The target is a DUF86 domain-containing protein from Ferroplasma.

Target sequence: MRKDIVKNKINEIEQSLDLVTENMPDTFDKFNELGIIKDGIYKRIEYSIENLIDIFYMFNSDFKLGIPSDDSDLINNLKAKNIISEDIAIRMRDLKGFRNIVVHRYSKIDDRMAYDFIKTNLDDFYIIINAIKSVIDQNK

Starting minibinder: SEAEELREFLDAIFELLDKLAKIAEELEAEGSEEAIEIAKEIEEAMSAMSRLGVRLLARYRQQQ

Here is the predicted structure of the unmutated complex.
């Protein structure tokens, strides 16, 4: 298992989440007034989700679970082999949904929806990170 | 149970959104006028589904 690479990705996620937390206002009105900082929050969350998915692909490879057909199959494979719990799989599927909120080619991002999603799901990142740390520790 | 049904519905919504996003990307890459028009319709549907998904997710989390 490539533990140093996983630990570096965890540090990148934690640093990104610290920046989000430091800049995330308590009201939507203030969030909507952030300008470039709002774009930065979206990018840091997207980056954090991508790093979590990358870690899950590394687990899939290191545990030799086969080639997943997509990210959903990846999560299901890890759950089916009990590498992650059902609770972690649910949280990861919910975070993956964020990408569909912020990827728009023909319309502006729905900032209210994105704000509400971030407020509901930010803790999921930390819960998933703790589970990842446990996987690493159990497989030394 | 109600929570289990809501969880299944949320998983189905997010799965469908991922598939729609992929189809829209393929249509964008095709680039014909008709393909772009369909991709725009897909994005409009995804926006409505995402709003529903976010609202129901908040409701699900309150029940936990």
């Amino acid at each position: 298992m490539r533990k140093d690479i996983v630990k570096n990705k965890i540090n990148e996620i934690e640093q990104s989440l610290d920046l989000v937390t430091e800049n995330m206002p308590d009201t939507f009105d203030k969030f909507n007034e952030l300008g470039i900082i709002k774009d930065g929050i979206y990018k840091r969350i997207e980056y954090s989700i991508e790093n979590l998915i990358d870690i899950f692909y590394m687990f899939n490879s290191d545990f030799k679970l086969g080639i997943p057909s997509d990210d959903s199959d990846l999560i299901n494979n890890l759950k089916a082999k009990n590498i992650i719990s059902e609770d972690i799989a649910i949280r990861m599927r919910d975070l993956k949904g964020f990408r569909n909120i912020v990827v728009h080619r023909y319309s502006k991002i729905d900032d209210r929806m994105a704000y509400d999603f971030i407020k509901t799901n930010l803790d999921d990142f930390y819960i998933i990170i703790n589970a990842i740390k446990s996987v690493i520790d159990q497989n030394k | 149970s109600e929570a289990e049904e809501l969880r299944e519905f949320l998983d189905a919504i997010f799965e469908l959104l991922d598939k729609l996003a992929k189809i829209a990307e393929e249509l964008e890459a095709e680039g014909s006028e008709e393909a772009i028009e369909i991709a725009k319709e897909i994005e409009e549907a995804m926006s409505a589904m995402s709003r529903l998904g976010v609202r129901l997710l908040a409701r699900y989390r309150q029940q936990q």

All structures and binding outcomes described here are computed, and none has been measured.

The first step is p.Leu17Tyr/p.Glu28Arg/p.Lys40Ala. On binder helix 1, Leu17 rests against target Asn100, while Glu28 forms a salt bridge with target Arg105 and a hydrogen bond to target Tyr106, which Lys40 touches from helix 2. Against the starting design, our baseline, the set is computed to be strongly unfavorable. Tyr17 adds target Ile101 and His104, but Arg28 and Ala40 hold no steady contact, and binder Glu43 loses its hydrogen bonds to the target backbone. Loosening the target's Arg105–Tyr106 loop at several points probably outweighs the added packing.

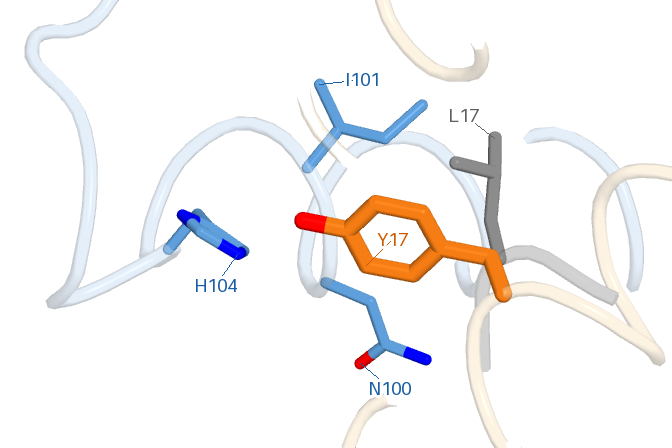
The p.Leu17Tyr site, with the old side chain in gray, the new one in orange, and target Asn100, Ile101 and His104 in blue. Each close-up shows one of several predicted models, with close polar atoms joined by dashes; the text goes by what most predictions agree on, which may be fewer bonds.

Next comes p.Asp18Glu/p.Met46Arg/p.Arg61Gln. Asp18 pairs with target Lys96 and, like Met46, contacts target Asn100. Arg61, late in helix 2, bridges target Asp94 and Asp124 and hydrogen-bonds to Asn121. The computed effect is strongly unfavorable. The binder docks differently, with Glu18 at target Arg112, Arg46 on target Thr120 and Gln61 grazing target Ile101. Losing the arginine's salt bridges may contribute.

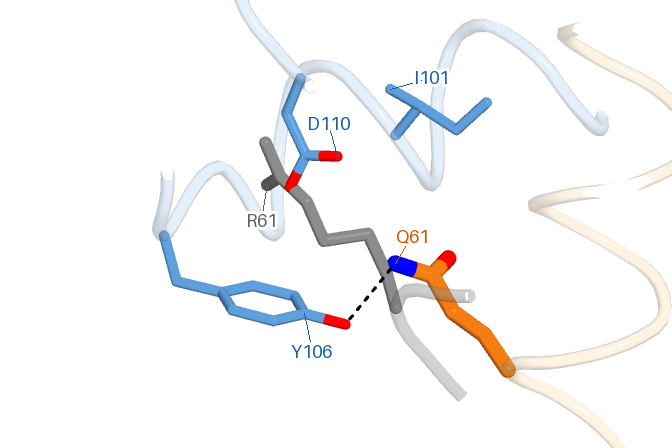
The p.Arg61Gln site with target Ile101, Tyr106 and Asp110, the old binder superposed on the new pose.

In p.Phe14Tyr/p.Glu43His, the original phenylalanine lies over target Asp94 and Gly97, and the glutamate hydrogen-bonds to the backbone of target Arg105 and Tyr106. This pair is computed to be unfavorable. Tyr14 gains target Arg93 and a hydrogen bond to Asp94, but His43 keeps only packing against Tyr106, and binder Glu28 loses its hydrogen bond there. The combined losses at the loop may dominate.

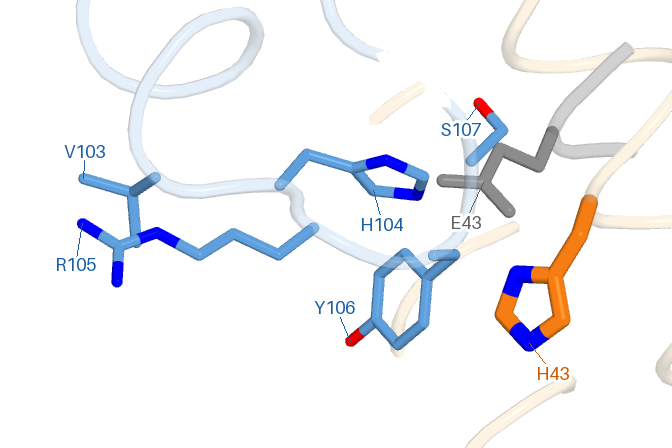
The p.Glu43His mutation beside target Val103 through Ser107.

Step four, p.Asp18Glu/p.Ala21Ile, changes the partner of target Lys96 and an alanine that just brushes target Asn100. It is computed to be about neutral, so the baseline stays. In a shifted pose, Ile21 meets target Asn100 and His104, while Glu18 keeps the salt bridge but approaches target Asp71. New packing and charge repulsion may cancel.

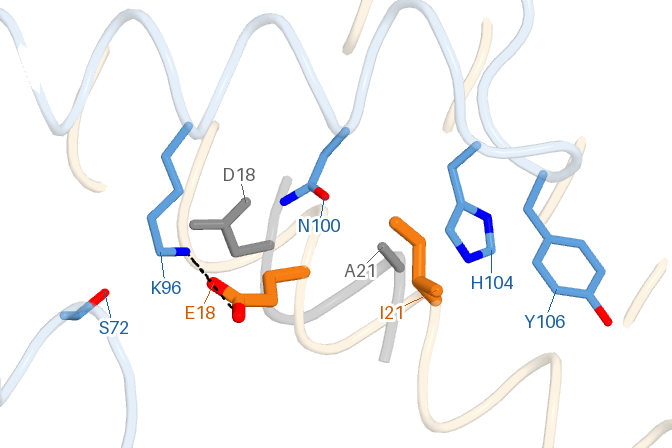
The p.Asp18Glu/p.Ala21Ile pair with target Lys96, Asn100 and His104.

With p.Glu43Trp/p.Arg61Asn, the residues replaced are those bonding to the target's loop backbone and to its Asp94 and Asp124. The result is computed to be strongly unfavorable. Trp43 lies against target Arg105 and Tyr106 without hydrogen bonds, and Asn61 scarcely reaches target Thr120 and Asn121. A short, neutral amide presumably cannot replace arginine between two carboxylates.

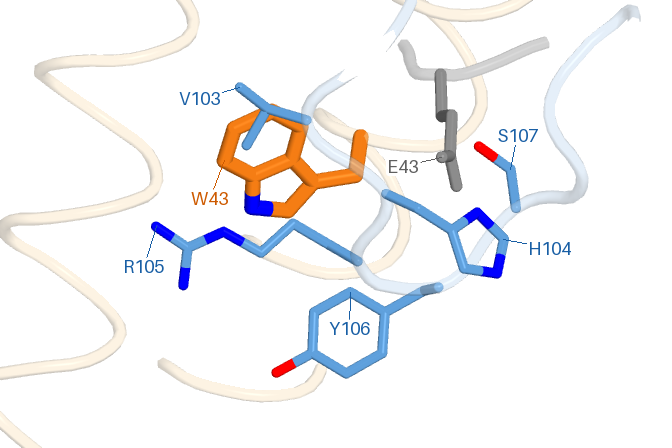
The p.Glu43Trp mutation beside target His104, Arg105 and Tyr106.

The step p.Glu28Ala/p.Ile36Glu/p.Leu57Phe alters two residues touching target Tyr106 and a leucine resting on target Asp94 and Phe117. It too is computed to be strongly unfavorable. Phe57 adds target Asn121, but Ala28 and Glu36 disengage, and binder Lys40 and Glu43 lose loop contacts. Broad release of the loop is again a plausible cause.

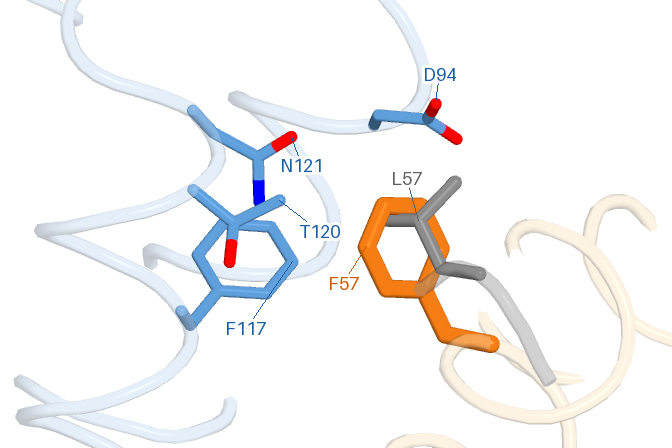
The p.Leu57Phe site among target Asp94, Phe117, Thr120 and Asn121.

In p.Glu25Asp/p.Leu57Lys, the same leucine changes along with a glutamate that only skims target Arg105. The computed outcome is unfavorable. Asp25 forms a salt bridge with Arg105 as binder Glu28 loses its own, and Lys57 pairs with target Asp94 and Asp124 but leaves Phe117. The new ion pairs may not repay the lost hydrophobic contact.

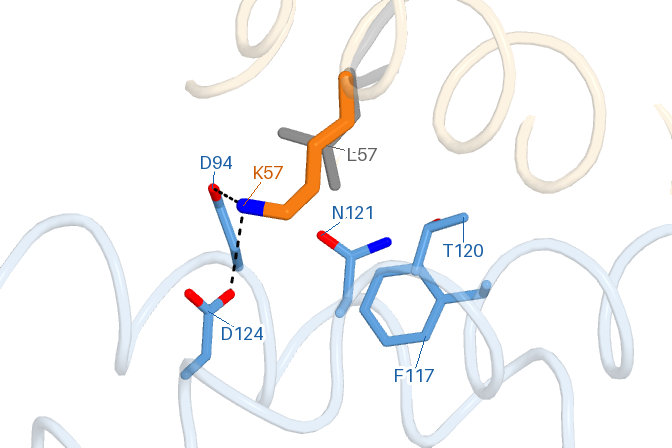
The p.Leu57Lys site with target Asp94, Phe117, Asn121 and Asp124.

Step eight is p.Phe14Trp/p.Glu25Ser, replacing the ring over target Asp94 and Gly97 and the glutamate near target Arg105. It is computed to be favorable and becomes the baseline. Trp14 retains that packing, extends to target Arg93 and hydrogen-bonds to Asp94, while Ser25 has no steady contact. Binder Asp18 and Glu43 lose hydrogen bonds, so those appear dispensable. The broad indole probably suits the flat surface left by Gly97, although the two mutations are not separated.

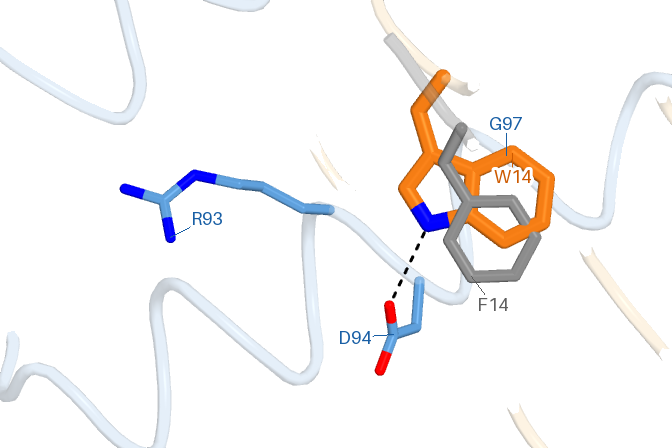
The p.Phe14Trp mutation with target Arg93, Asp94 and Gly97.

On this baseline, p.Asp11Trp/p.Ser25Ala changes an aspartate that pairs with target Arg93 near Asp94, plus the unengaged serine. The pair is computed to be strongly unfavorable. Trp11 lies against target Asn76 and Arg93, and Ala25 stays free. The lost salt bridge may matter, but with gains elsewhere, the contacts do not explain so large a penalty.

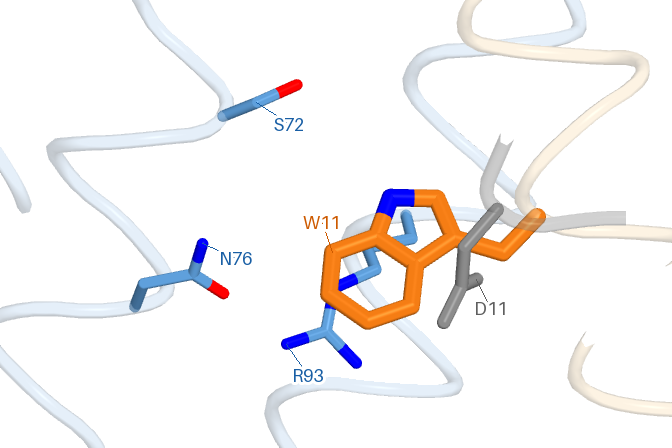
The p.Asp11Trp mutation with target Ser72, Asn76 and Arg93.

Then p.Trp14Gln/p.Leu17Thr/p.Met46Glu replaces the indole over target Gly97, the leucine on target Asn100 and a methionine at the fringe of Asn100 and Arg105. The computed effect is strongly unfavorable. Gln14 hydrogen-bonds to the Gly97 backbone, Thr17 hardly reaches Asn100, and Glu46 makes no lasting contact. Polar groups seem a poor substitute for this nonpolar packing.

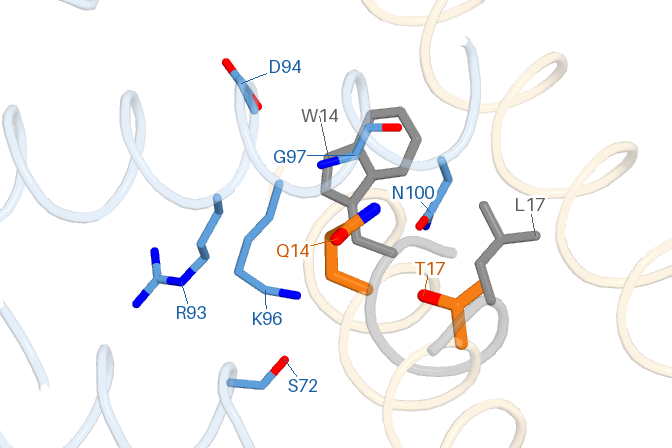
The p.Trp14Gln/p.Leu17Thr pair with target Arg93, Asp94, Gly97 and Asn100.

In p.Glu28Leu/p.Lys40Tyr, both original residues touch target Tyr106, and the glutamate also pairs with target Arg105. The step is computed to make little difference and is not kept. Neither new side chain engages the target steadily. The contacts do not explain this tolerance, which warns against blaming earlier losses on Glu28 alone.

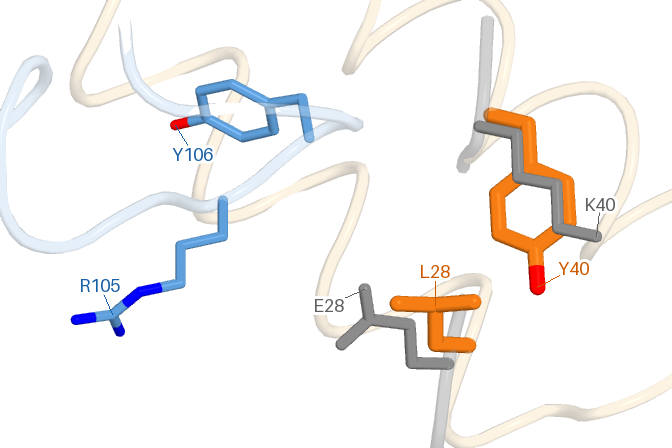
The p.Glu28Leu/p.Lys40Tyr pair with target Arg105 and Tyr106.

Step twelve, p.Glu43Asp/p.Ser50Ile/p.Ala58Lys, lies wholly on helix 2. Here Glu43 touches target Tyr106 and hydrogen-bonds to Ser107, Ser50 meets target Ile101, and Ala58 has no steady partner. Computed to be favorable, the trio is carried forward. Asp43 bonds to both backbone and side chain of Ser107, Ile50 covers Asn100 and Ile101, and Lys58 grazes target Thr120. The backbone of binder Ala21 also gains a hydrogen bond to target Arg105. A closer loop fit and added nonpolar packing could both contribute.

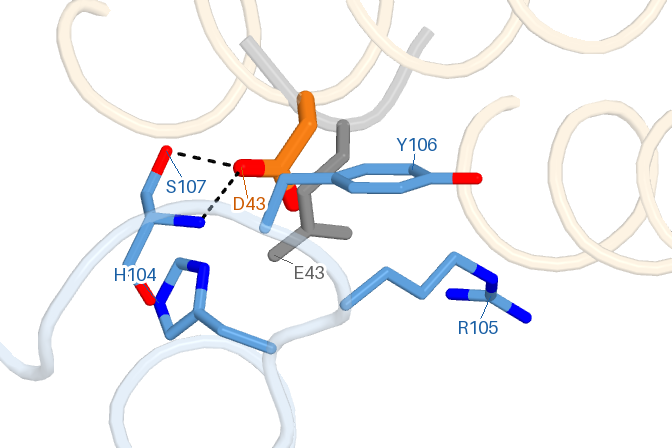
The p.Glu43Asp mutation beside target His104 through Ser107.

Next, p.Lys19Ser/p.Val54Ile changes a lysine without steady target contact and a valine seated on target Ile101 and Met113. This is computed to be unfavorable. Ile54 keeps the same partners, yet binder Ala21, Ala24 and Glu28 each lose a loop interaction. The extra bulk might nudge the binder, but local contacts offer no clear explanation.

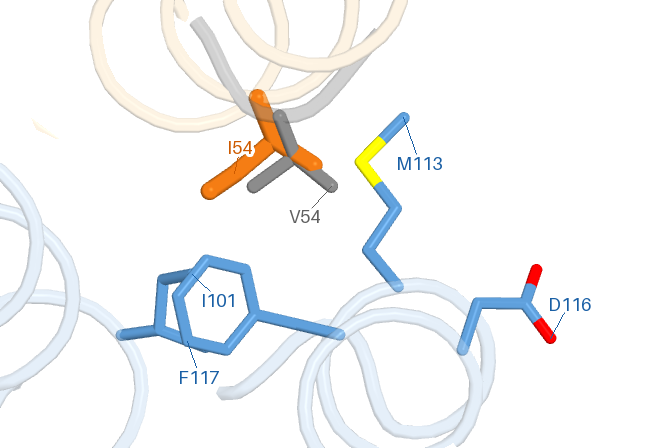
The p.Val54Ile site with target Ile101, Met113, Asp116 and Phe117.

The step p.Asp11Lys/p.Ser25Arg/p.Glu28Phe replaces the partner of target Arg93, a serine now hydrogen-bonded to target Arg105, and the glutamate holding Arg105 and Tyr106. The computed result is unfavorable. Lys11 puts positive charge beside Arg93, Arg25 lies on target His104, and Phe28 keeps only Tyr106. Arg105 turns to binder Asp43 and Ser47. Removing acids opposite two target arginines probably worsens the charge match.

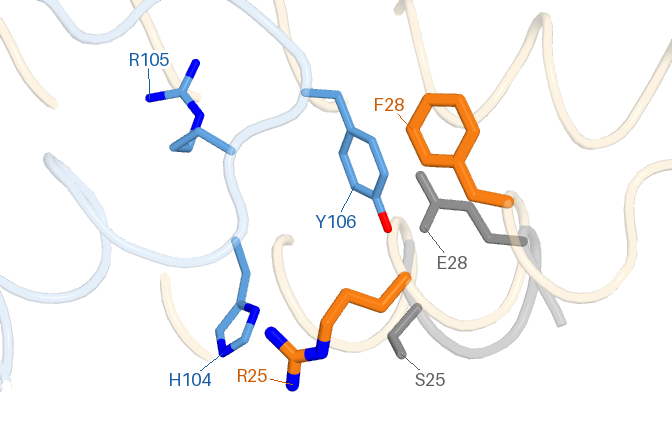
The p.Ser25Arg/p.Glu28Phe pair with target His104, Arg105 and Tyr106.

In p.Asp11Trp/p.Leu57His/p.Arg61Glu, the old residues contact target Arg93, Asp94, Phe117 and Asp124 between them. The combination is computed to be strongly unfavorable. No reliable binding arrangement emerges, so new contacts cannot be assigned. A glutamate facing two target aspartates would be expected to repel them.

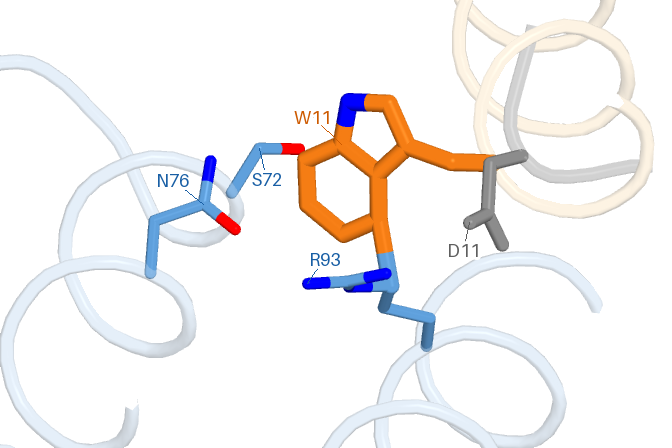
The p.Asp11Trp site with target Ser72, Asn76 and Arg93.

With p.Ser25Asp/p.Tyr60Met/p.Arg61Asn, the changes fall on the serine bonded to target Arg105, a tyrosine brushing target Ile90, and the arginine bridging target Asp94 and Asp124. The step is computed to be strongly unfavorable. Asp25 pairs with Arg105, Met60 is disengaged, and Asn61 only skims target Asn121. New salt bridges elsewhere, including binder Lys58 to target Asp116, apparently cannot replace those of Arg61.

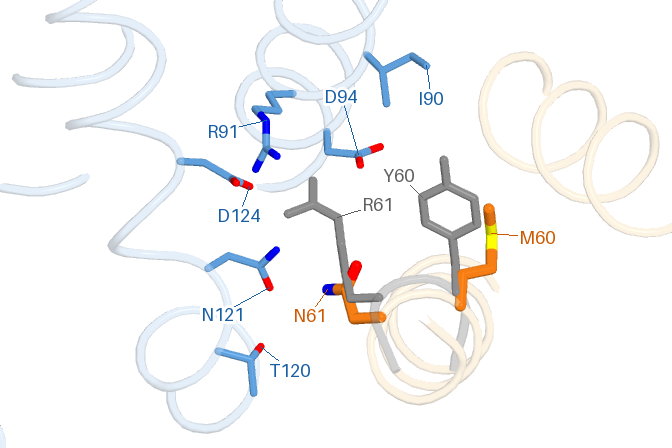
The p.Tyr60Met/p.Arg61Asn pair with target Ile90, Asp94, Asn121 and Asp124.

The best design is therefore the baseline from step twelve, carrying p.Phe14Trp/p.Glu25Ser/p.Glu43Asp/p.Ser50Ile/p.Ala58Lys. It is computed to be strongly favorable relative to the start, with a confidently predicted interface.

Final sequence: SEAEELREFLDAIWELLDKLAKIASELEAEGSEEAIEIAKEIDEAMSAMIRLGVRLLKRYRQQQ

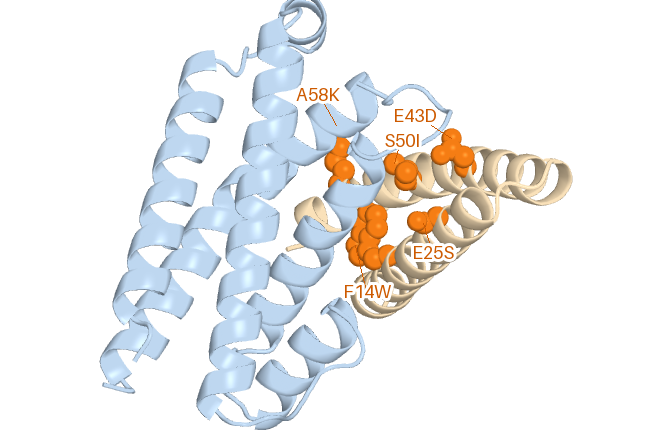
The final complex, with the target in pale blue, the binder in pale orange and side chains that differ from the start as orange spheres.

The predictions favor a binder with a large aromatic at position 14, covering target Gly97 and hydrogen-bonding to Asp94, and an arginine at 61 spanning target Asp94 and Asp124. They favor aliphatic side chains at 17, 50, 54 and 57 against target Asn100, Ile101, Met113 and Phe117, and acids at 11 and 18 facing target Arg93 and Lys96. At the target's loop, a short acid at 43 suits Ser107, while binder Glu28 engages Arg105 and Tyr106 but appears replaceable in at least one setting.

They disfavor replacing binder Arg61 or Asp11, making the nonpolar core polar, and releasing the loop broadly; extra salt bridges alone do not ensure better predicted binding. Because every step combines mutations, these preferences for individual positions remain inferences.